Mutating a minibinder against an archaeal GrpE

The target is GrpE from a Candidatus Woesearchaeota archaeon, a member of the family of nucleotide exchange factors for the chaperone DnaK. The binding site lies on two helices and the loop joining them, where exposed hydrophobic side chains are bordered by polar and charged ones.

Target sequence: MKEEKKPKEQDSKKAELEKQVSDLTETLQRLQADTENYKKHLEKENAEFRKHVLAEAILRLLPVLDSFELALKNAQNAEQFRKGTEMIYAQLYDMLERDGLKAISALGTKFDPYRHEVLMTEKTDKEEEDDLVVEEFQKGYMFKDRVLRYSKVKVKKK

Starting binder, 66 residues: MKPFSEMSPEEREEFFREAAKAWKEAGKSKDPEIRAAQAAWPALLAIISGMSPEEIKRELKRLLRE

Folding the sequences together gives this model.
């Protein structure tokens, strides 16, 4: 049984319900936009997290690269070992390089406090030799735009 | 050198044969640095090939018997 109310009262109730529907629709649209922005934020944070995890794993591999380089340097009368080790080293290094690994230039360059760590100094009387890297004790690396490990070097100081 | 993922099955077989020979030779060495490198080989070959370290050890041993 339909309730007999004044026409103004029925129109007022209908208008109020239409306003509530409009307000809820607007709220849902804002929530949808907020959700999309939040998804984009999470995607960016996820990408940064994945880069950080990969960088940490690569950092743990650097001592292995050091060991391979040293073994190759010391491989006398071990042609088969040298050949196989060079092959594996090349495959691994190429993979890491494609992922963003880059060796830091040290020997023969000027000391760079953003990429090099001084372990020793050697005196020089020559101004042109001041802050020159003359020995590299440990090769440093960058991964993408980050320094994973500084080059550990000896520099000359006036 | 061609990336491992781009190698033919025949090229991959040769890659593992060379790795097996080097692995055997490293196992005979008294040099600590060569022994350290040799100990890391199954894990590194697994990274390169996508195989497990256990599969790598089996494959290396198989190739050395041939």
């Amino acid at each position: 049984m339909k309730e007999e109310k004044k026409p103004k009262e029925q129109d007022s109730k209908k208008a109020e319900l239409e306003k509530q529907v409009s307000d809820l629709t607007e709220t849902l649209q804002r929530l949808q936009a907020d959700t999309e922005n939040y998804k984009k934020h999470l995607e960016k944070e996820n990408a940064e997290f994945r880069k950080h995890v990969l960088a940490e794993a690569i950092l743990r591999l650097l001592p292995v690269l050091d060991s391979f380089e040293l073994a190759l340097k010391n491989a006398q009368n071990a042609e088969q070992f040298r050949k196989g080790t060079e092959m594996i080293y090349a495959q691994l290094y190429d993979m890491l390089e494609r992922d963003g690994l880059k060796a830091i230039s040290a020997l023969g360059t000027k000391f760079d406090p953003y990429r090099h760590e001084v372990l020793m100094t050697e005196k020089t009387d020559k101004e042109e030799e001041d802050d020159l890297v003359v020995e590299e004790f440990q090769k440093g690396y960058m991964f993408k735009d980050r320094v994973l490990r500084y080059s550990k070097v000896k520099v000359k100081k006036k | 050198m061609k990336p491992f993922s781009e190698m033919s099955p025949e090229e991959r077989e040769e890659f593992f044969r060379e790795a097996a020979k080097a692995w055997k030779e490293a196992g005979k060495s008294k040099d600590p640095e060569i022994r350290a490198a040799q100990a890391a080989w199954p894990a590194l070959l697994a990274i390169i090939s996508g195989m497990s370290p256990e599969e790598i050890k089996r494959e290396l041993k198989r190739l050395l018997r041939e």

All structures and outcomes described here are computed predictions, and none has been tested in the laboratory.

The starting binder reaches the target with its N-terminal loop and first two helices. Helix 1 lies along target residues Q80 to Q91, while helix 2 faces a hydrophobic patch that includes the target's V64, F68, F81, I88 and L92. Every mutation is in the binder, and each mutant is made from and compared with the incumbent, the best design so far.

The first mutant, A26→G/A40→F/W41→F, comes out behind in the prediction. In the incumbent, A26 of helix 1 touches the target's F81. On helix 2, A40 only grazes target V64, and W41 spreads across target F68, F81, G84, T85 and I88. The mutant has no reliable placement, so its contacts cannot be read, nor can this result alone single out a mutation.

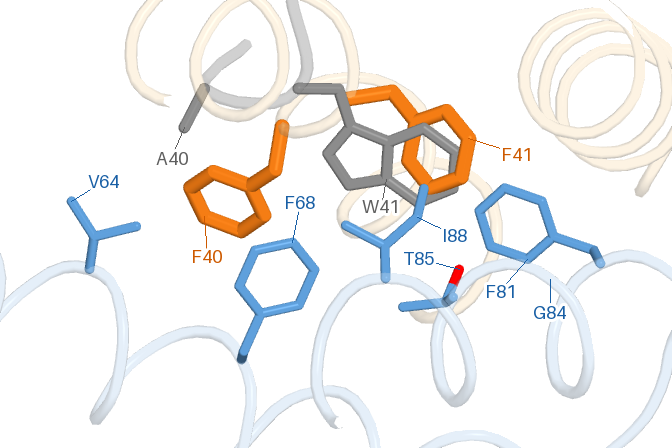
W41→F and A40→F near target V64, F68, F81 and I88, with old side chains gray, new ones orange and target residues blue. Here and below, any dashes link polar atoms that lie close in one sampled model; the text follows the consensus of the predictions, so the two can differ.

With P3→S/F4→Q/I34→L, the modelled interface deteriorates. P3 and F4 sit in the N-terminal loop, the former against target R98 and the latter making a backbone hydrogen bond to target Q91, while I34 of helix 2 rests on target F81. No dependable pose emerges. Glutamine keeps the backbone groups and leucine stays hydrophobic, so the cause may be a subtler change of shape.

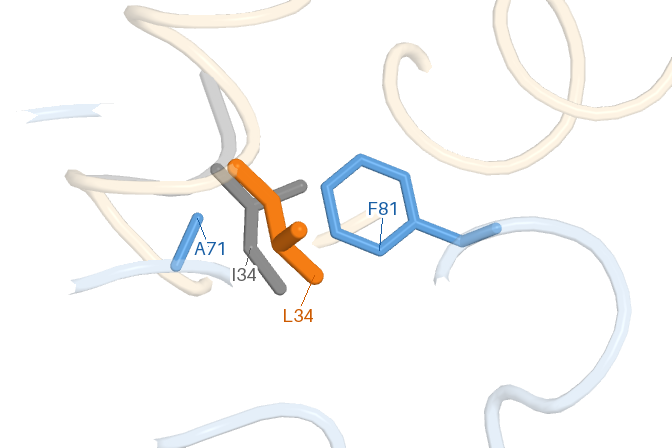
I34→L, overlaid on the incumbent's pose, with target A71 and F81.

The modelled interaction also gets weaker for I34→K/W41→I, whose position on the target is uncertain. Both original residues touch the target's F81. Lysine brings a charge to that ring, and isoleucine lacks the broad face of tryptophan, so either could plausibly spoil the packing.

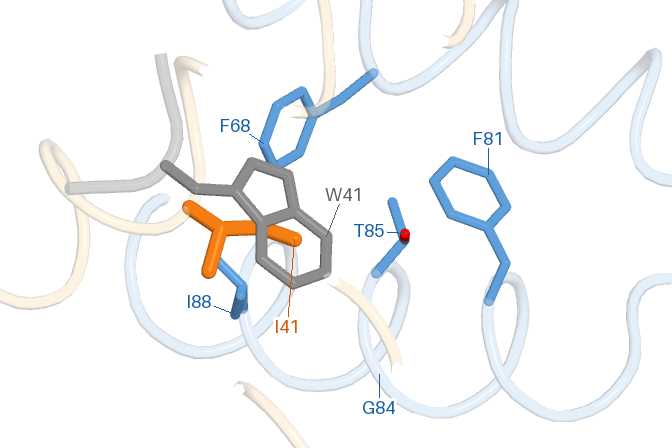
W41→I, overlaid on the incumbent's pose, with target F68, F81, T85 and I88.

F4→R/A22→Q/A37→S falls behind in the prediction and yields no clear binding mode. Besides altering the loop at target Q91, it replaces two alanines: A22 of helix 1, against target F81 and G84, and A37 of helix 2, against target F68. Alanine lets helices approach closely, and larger or more polar groups may fit such spots poorly.

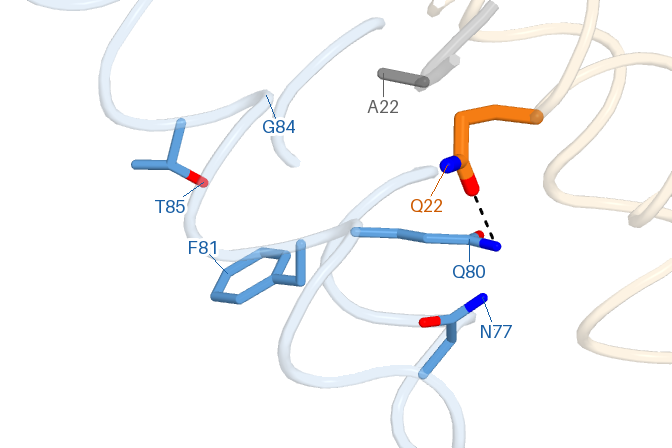
A22→Q beside target Q80, F81 and G84.

With A26→G/A40→F, the modelled interface improves, and this mutant becomes the incumbent. F40 now packs against the target's V64, which alanine hardly reached, while G26 keeps only a faint contact with target F81. The added hydrophobic contact is a likely source of the gain, although the two mutations are not tested apart. The first mutant differs from this one only by W41→F, so that mutation is unfavorable in this background.

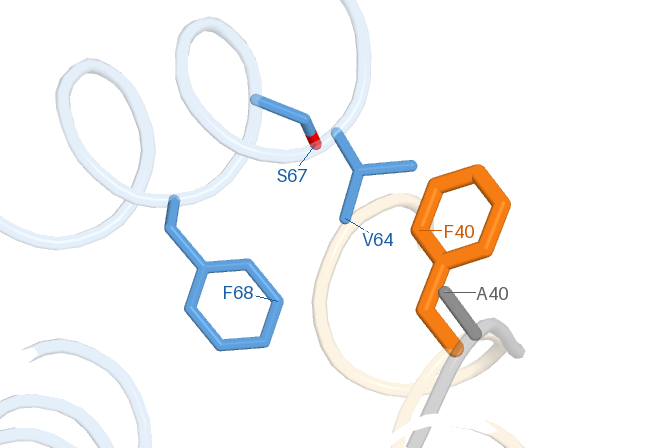
A40→F beside target V64, S67 and F68.

W41→F/P53→E makes the modelled interaction much weaker, leaving no trustworthy pose. In the new incumbent, W41 covers target F81, T85 and I88, whereas P53 in helix 3 has no lasting contact with the target. The loss agrees with the earlier comparison at position 41, though replacing the proline could also affect the binder's fold.

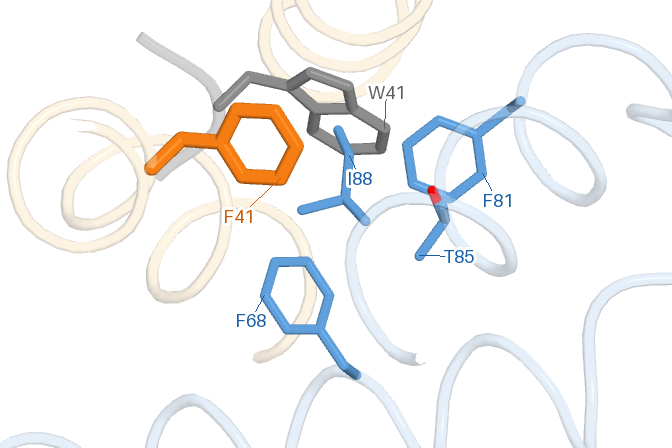
W41→F among target F68, F81, T85 and I88.

A22→Y/A37→M comes out far behind in the prediction. The alanines had fitted against the target's F81 and G84, and its F68, respectively. Both replacements are largely nonpolar but much bigger, and the lack of a settled pose suggests that they may hold the helices apart.

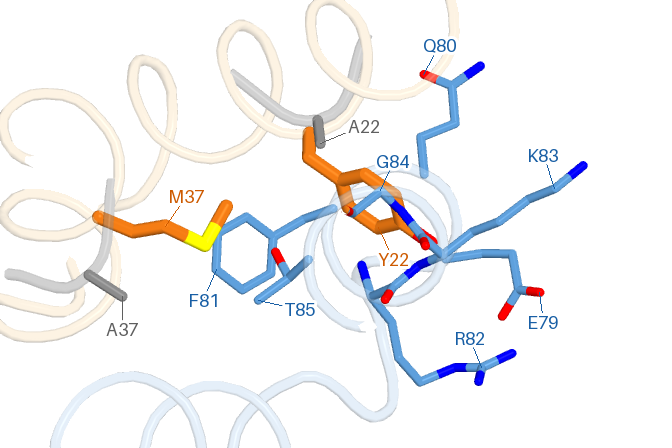
A37→M and A22→Y, overlaid on the incumbent's pose, with target Q80, F81, G84 and T85.

For E25→I/I48→D, the modelled interface deteriorates sharply and the pose becomes uncertain. E25 of helix 1 lies against target A78, Q80 and F81, and hydrogen bonds to the backbone of the latter two. A carboxylate suits the exposed amide groups at the start of a helix, and isoleucine cannot make those bonds. Meanwhile, aspartate puts a charge where I48 of helix 2 packed against target I88 and Q91. Either change could be costly.

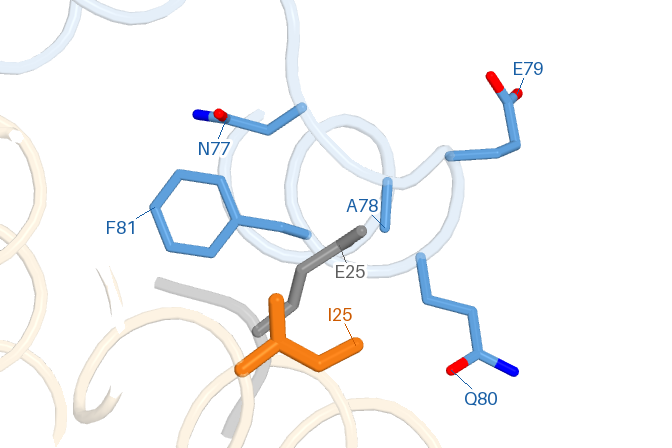
E25→I beside target A78, Q80 and F81.

A much weaker modelled interaction follows F4→S/A37→V/L44→S, with no convincing placement. L44 of helix 2 had joined the target's V64, F68 and L92 in a hydrophobic cluster that small, polar serine would be unlikely to fill. Valine may also crowd target F68, and the loop residue bonded to target Q91 changes as well.

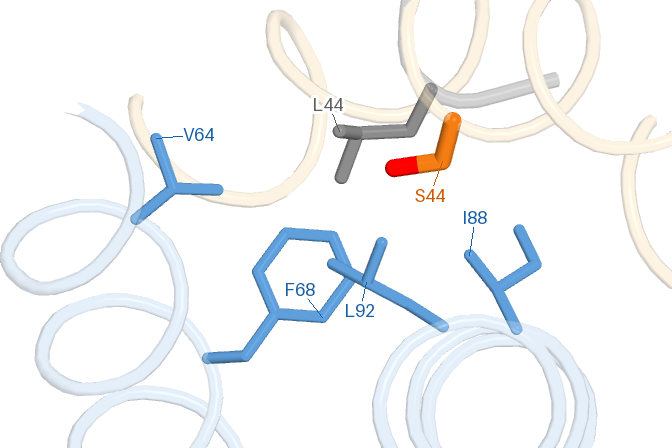
L44→S, overlaid on the incumbent's pose, with target V64, F68, I88 and L92.

K2→R/A37→D ends far behind in the prediction, without a well-defined complex. K2 binds target Q91 through its backbone, and arginine preserves both that backbone and the positive charge. Aspartate is the likelier problem, since it would sit against the target's F68 ring, where shedding water from a charge is expensive.

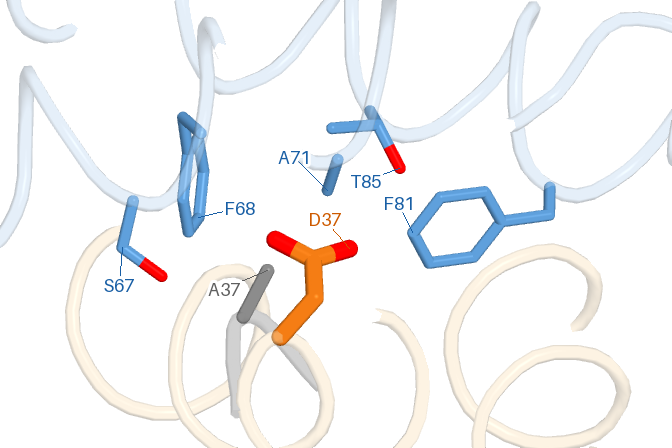
A37→D, overlaid on the incumbent's pose, with target S67, F68 and A71.

The modelled interface deteriorates greatly with E18→Q/E33→P, and no firm pose remains. E18 of helix 1 touches target M87 and forms a salt bridge with target K83, which neutral glutamine cannot retain. E33 lies against target L70 and N74 near the beginning of helix 2, where proline would shorten the side chain and constrain the backbone.

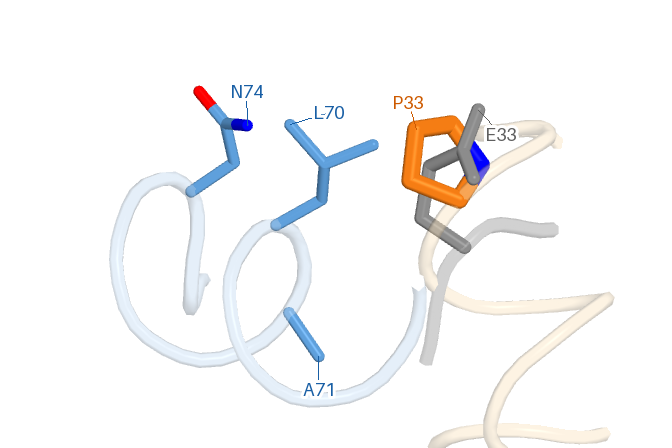
E33→P beside target L70, A71 and N74.

I34→M/I48→A/E66→Q trails by a wide margin in the prediction and cannot be placed with assurance. I34 had fitted against target A75 and F81, and I48 against target I88 and Q91. Methionine is more flexible and alanine much shorter, so packing may loosen at both ends of the helix 2 contact. The C-terminal E66 had no persistent target contact.

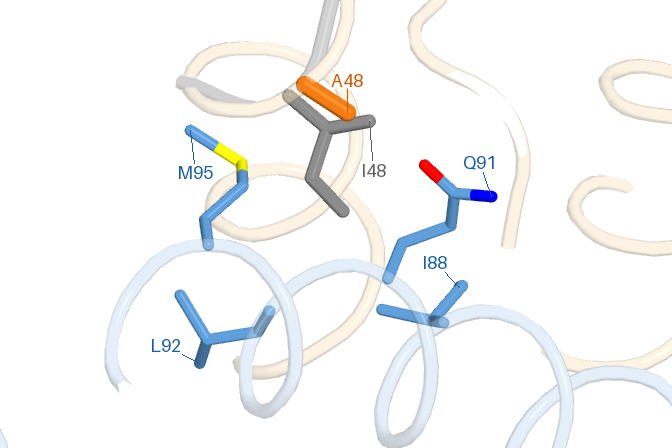
I48→A, overlaid on the incumbent's pose, with target I88, Q91, L92 and M95.

With K21→G/E25→L/L45→Q, the modelled interaction gets far weaker and the binding mode is unresolved. Glycine removes the helix 1 side chain that lay on target Q80, and leucine cannot reproduce the bonds from E25 to the target backbone. Glutamine makes the helix 2 contact with target I88 polar. Any of these could contribute.

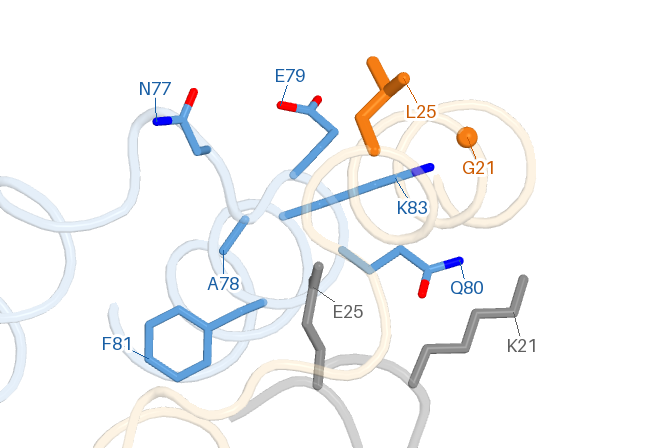
E25→L and K21→G, overlaid on the incumbent's pose, with target A78, Q80, F81 and K83.

K2→R/A19→T/E25→R causes a large deterioration of the modelled interface, with no credible pose. K2 bonds to target Q91 through its backbone, and A19 of helix 1 only brushes target M87 and I88. Arginine at 25 replaces a hydrogen bond acceptor with a donor opposite target Q80 and F81. All three replacements of E25 accompany losses, consistent with a role for its carboxylate, though none is tested alone.

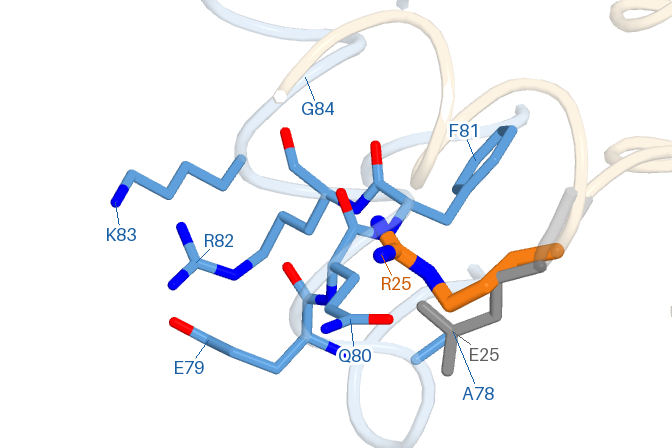
E25→R, overlaid on the incumbent's pose, with target A78, Q80, F81 and K83.

The prediction puts F15→L/L44→Y far behind and leaves its placement in doubt. F15 of helix 1 had covered target M87 and Q91, and leucine offers less surface. Tyrosine brings a rigid ring and a hydroxyl to the space between target V64, F68 and L92. Together with the serine mutant, this suggests that position 44 needs a medium-sized hydrophobic residue.

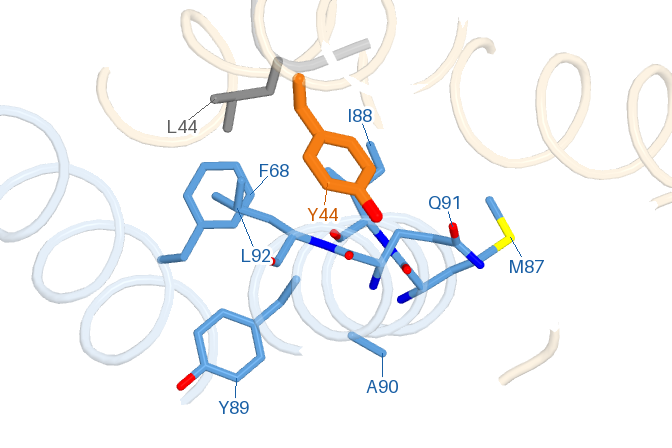
L44→Y, overlaid on the incumbent's pose, with target F68, I88 and L92.

For F4→Y/I34→Y/L45→G, the modelled interaction is much weaker and no stable arrangement is found. Tyrosine at 4 adds only a hydroxyl to the residue whose backbone binds target Q91. At 34 it may be too bulky beside target A75 and F81, while glycine at 45 removes the side chain touching target I88 and could destabilize helix 2.

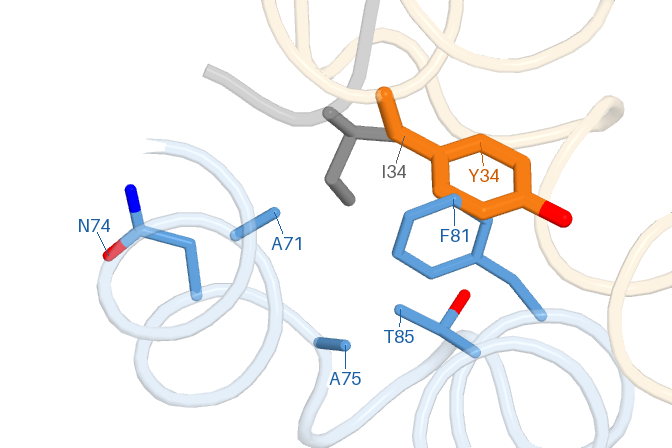
I34→Y, overlaid on the incumbent's pose, with target A71, N74, A75 and F81.

K21→H/I34→K comes out a long way behind in the prediction, again with an uncertain pose. Histidine has less reach than the lysine that lay along target Q80, and lysine at 34 places a charge by target A75 and F81. Every replacement of I34 has appeared in a losing mutant, hinting that both its shape and its hydrophobicity count.

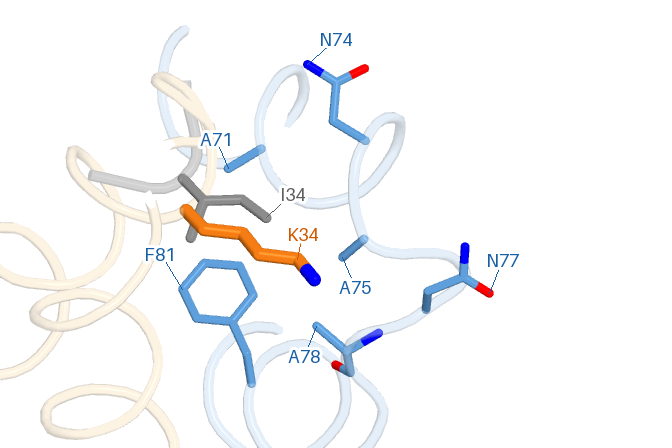
I34→K, overlaid on the incumbent's pose, with target N74, A75 and F81.

With F4→Y/F16→L/W41→F, the modelled interface improves greatly, and the mutant becomes the incumbent. Y4 keeps the backbone hydrogen bond to target Q91. F41 holds the tryptophan's contacts with target F81, T85 and I88 and also reaches target F68, while the binder's F15 gains a contact with target I88. Position 16, in helix 1, has no steady target contact before or after.

This design differs from the unsuccessful first mutant only by F4→Y/F16→L, so the effect of F41 depends on one or both of those mutations. A smaller residue at 16 might let the binder's helices repack around the new ring, but the contacts do not establish this.

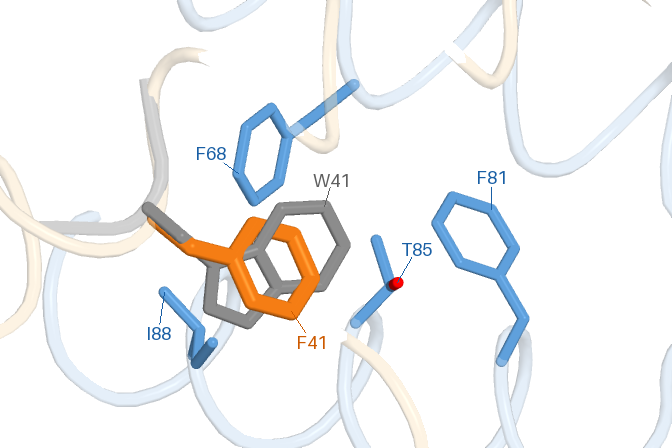
W41→F with target F68, F81, T85 and I88.

The best design overall therefore carries F4→Y/F16→L/A26→G/A40→F/W41→F. It comes out far ahead of the start in the prediction, and its interface is modelled with confidence.

Final sequence: MKPYSEMSPEEREEFLREAAKAWKEGGKSKDPEIRAAQAFFPALLAIISGMSPEEIKRELKRLLRE

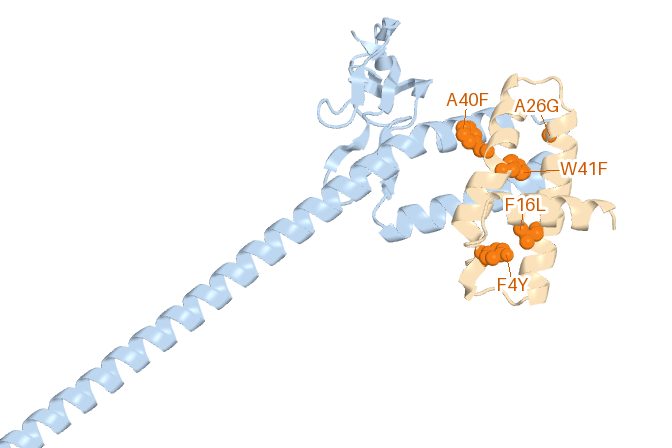
The final complex, with the target pale blue, the binder pale orange and side chains that differ from the start as orange spheres.

Against this target, the predictions favor a closely fitted hydrophobic face on binder helix 2. It has phenylalanine at 40 for target V64, aliphatic residues at 34, 44, 45 and 48, and an aromatic ring at 41 among target F68, F81, T85 and I88. Phenylalanine at 41 is favored only in the company of Y4 and L16. Binder positions 22 and 37 appear best kept as alanine, and F15 supplies a ring over target M87, I88 and Q91.

Around this core, the favored design keeps E25 for the backbone of target Q80 and F81, E18 for target K83, and an N-terminal loop whose backbone bonds to target Q91. The predictions argue against charges in the hydrophobic patch, bulk at the two alanines, truncating the aliphatic side chains and removing those glutamates, although these lessons rest on mutations tested in combination.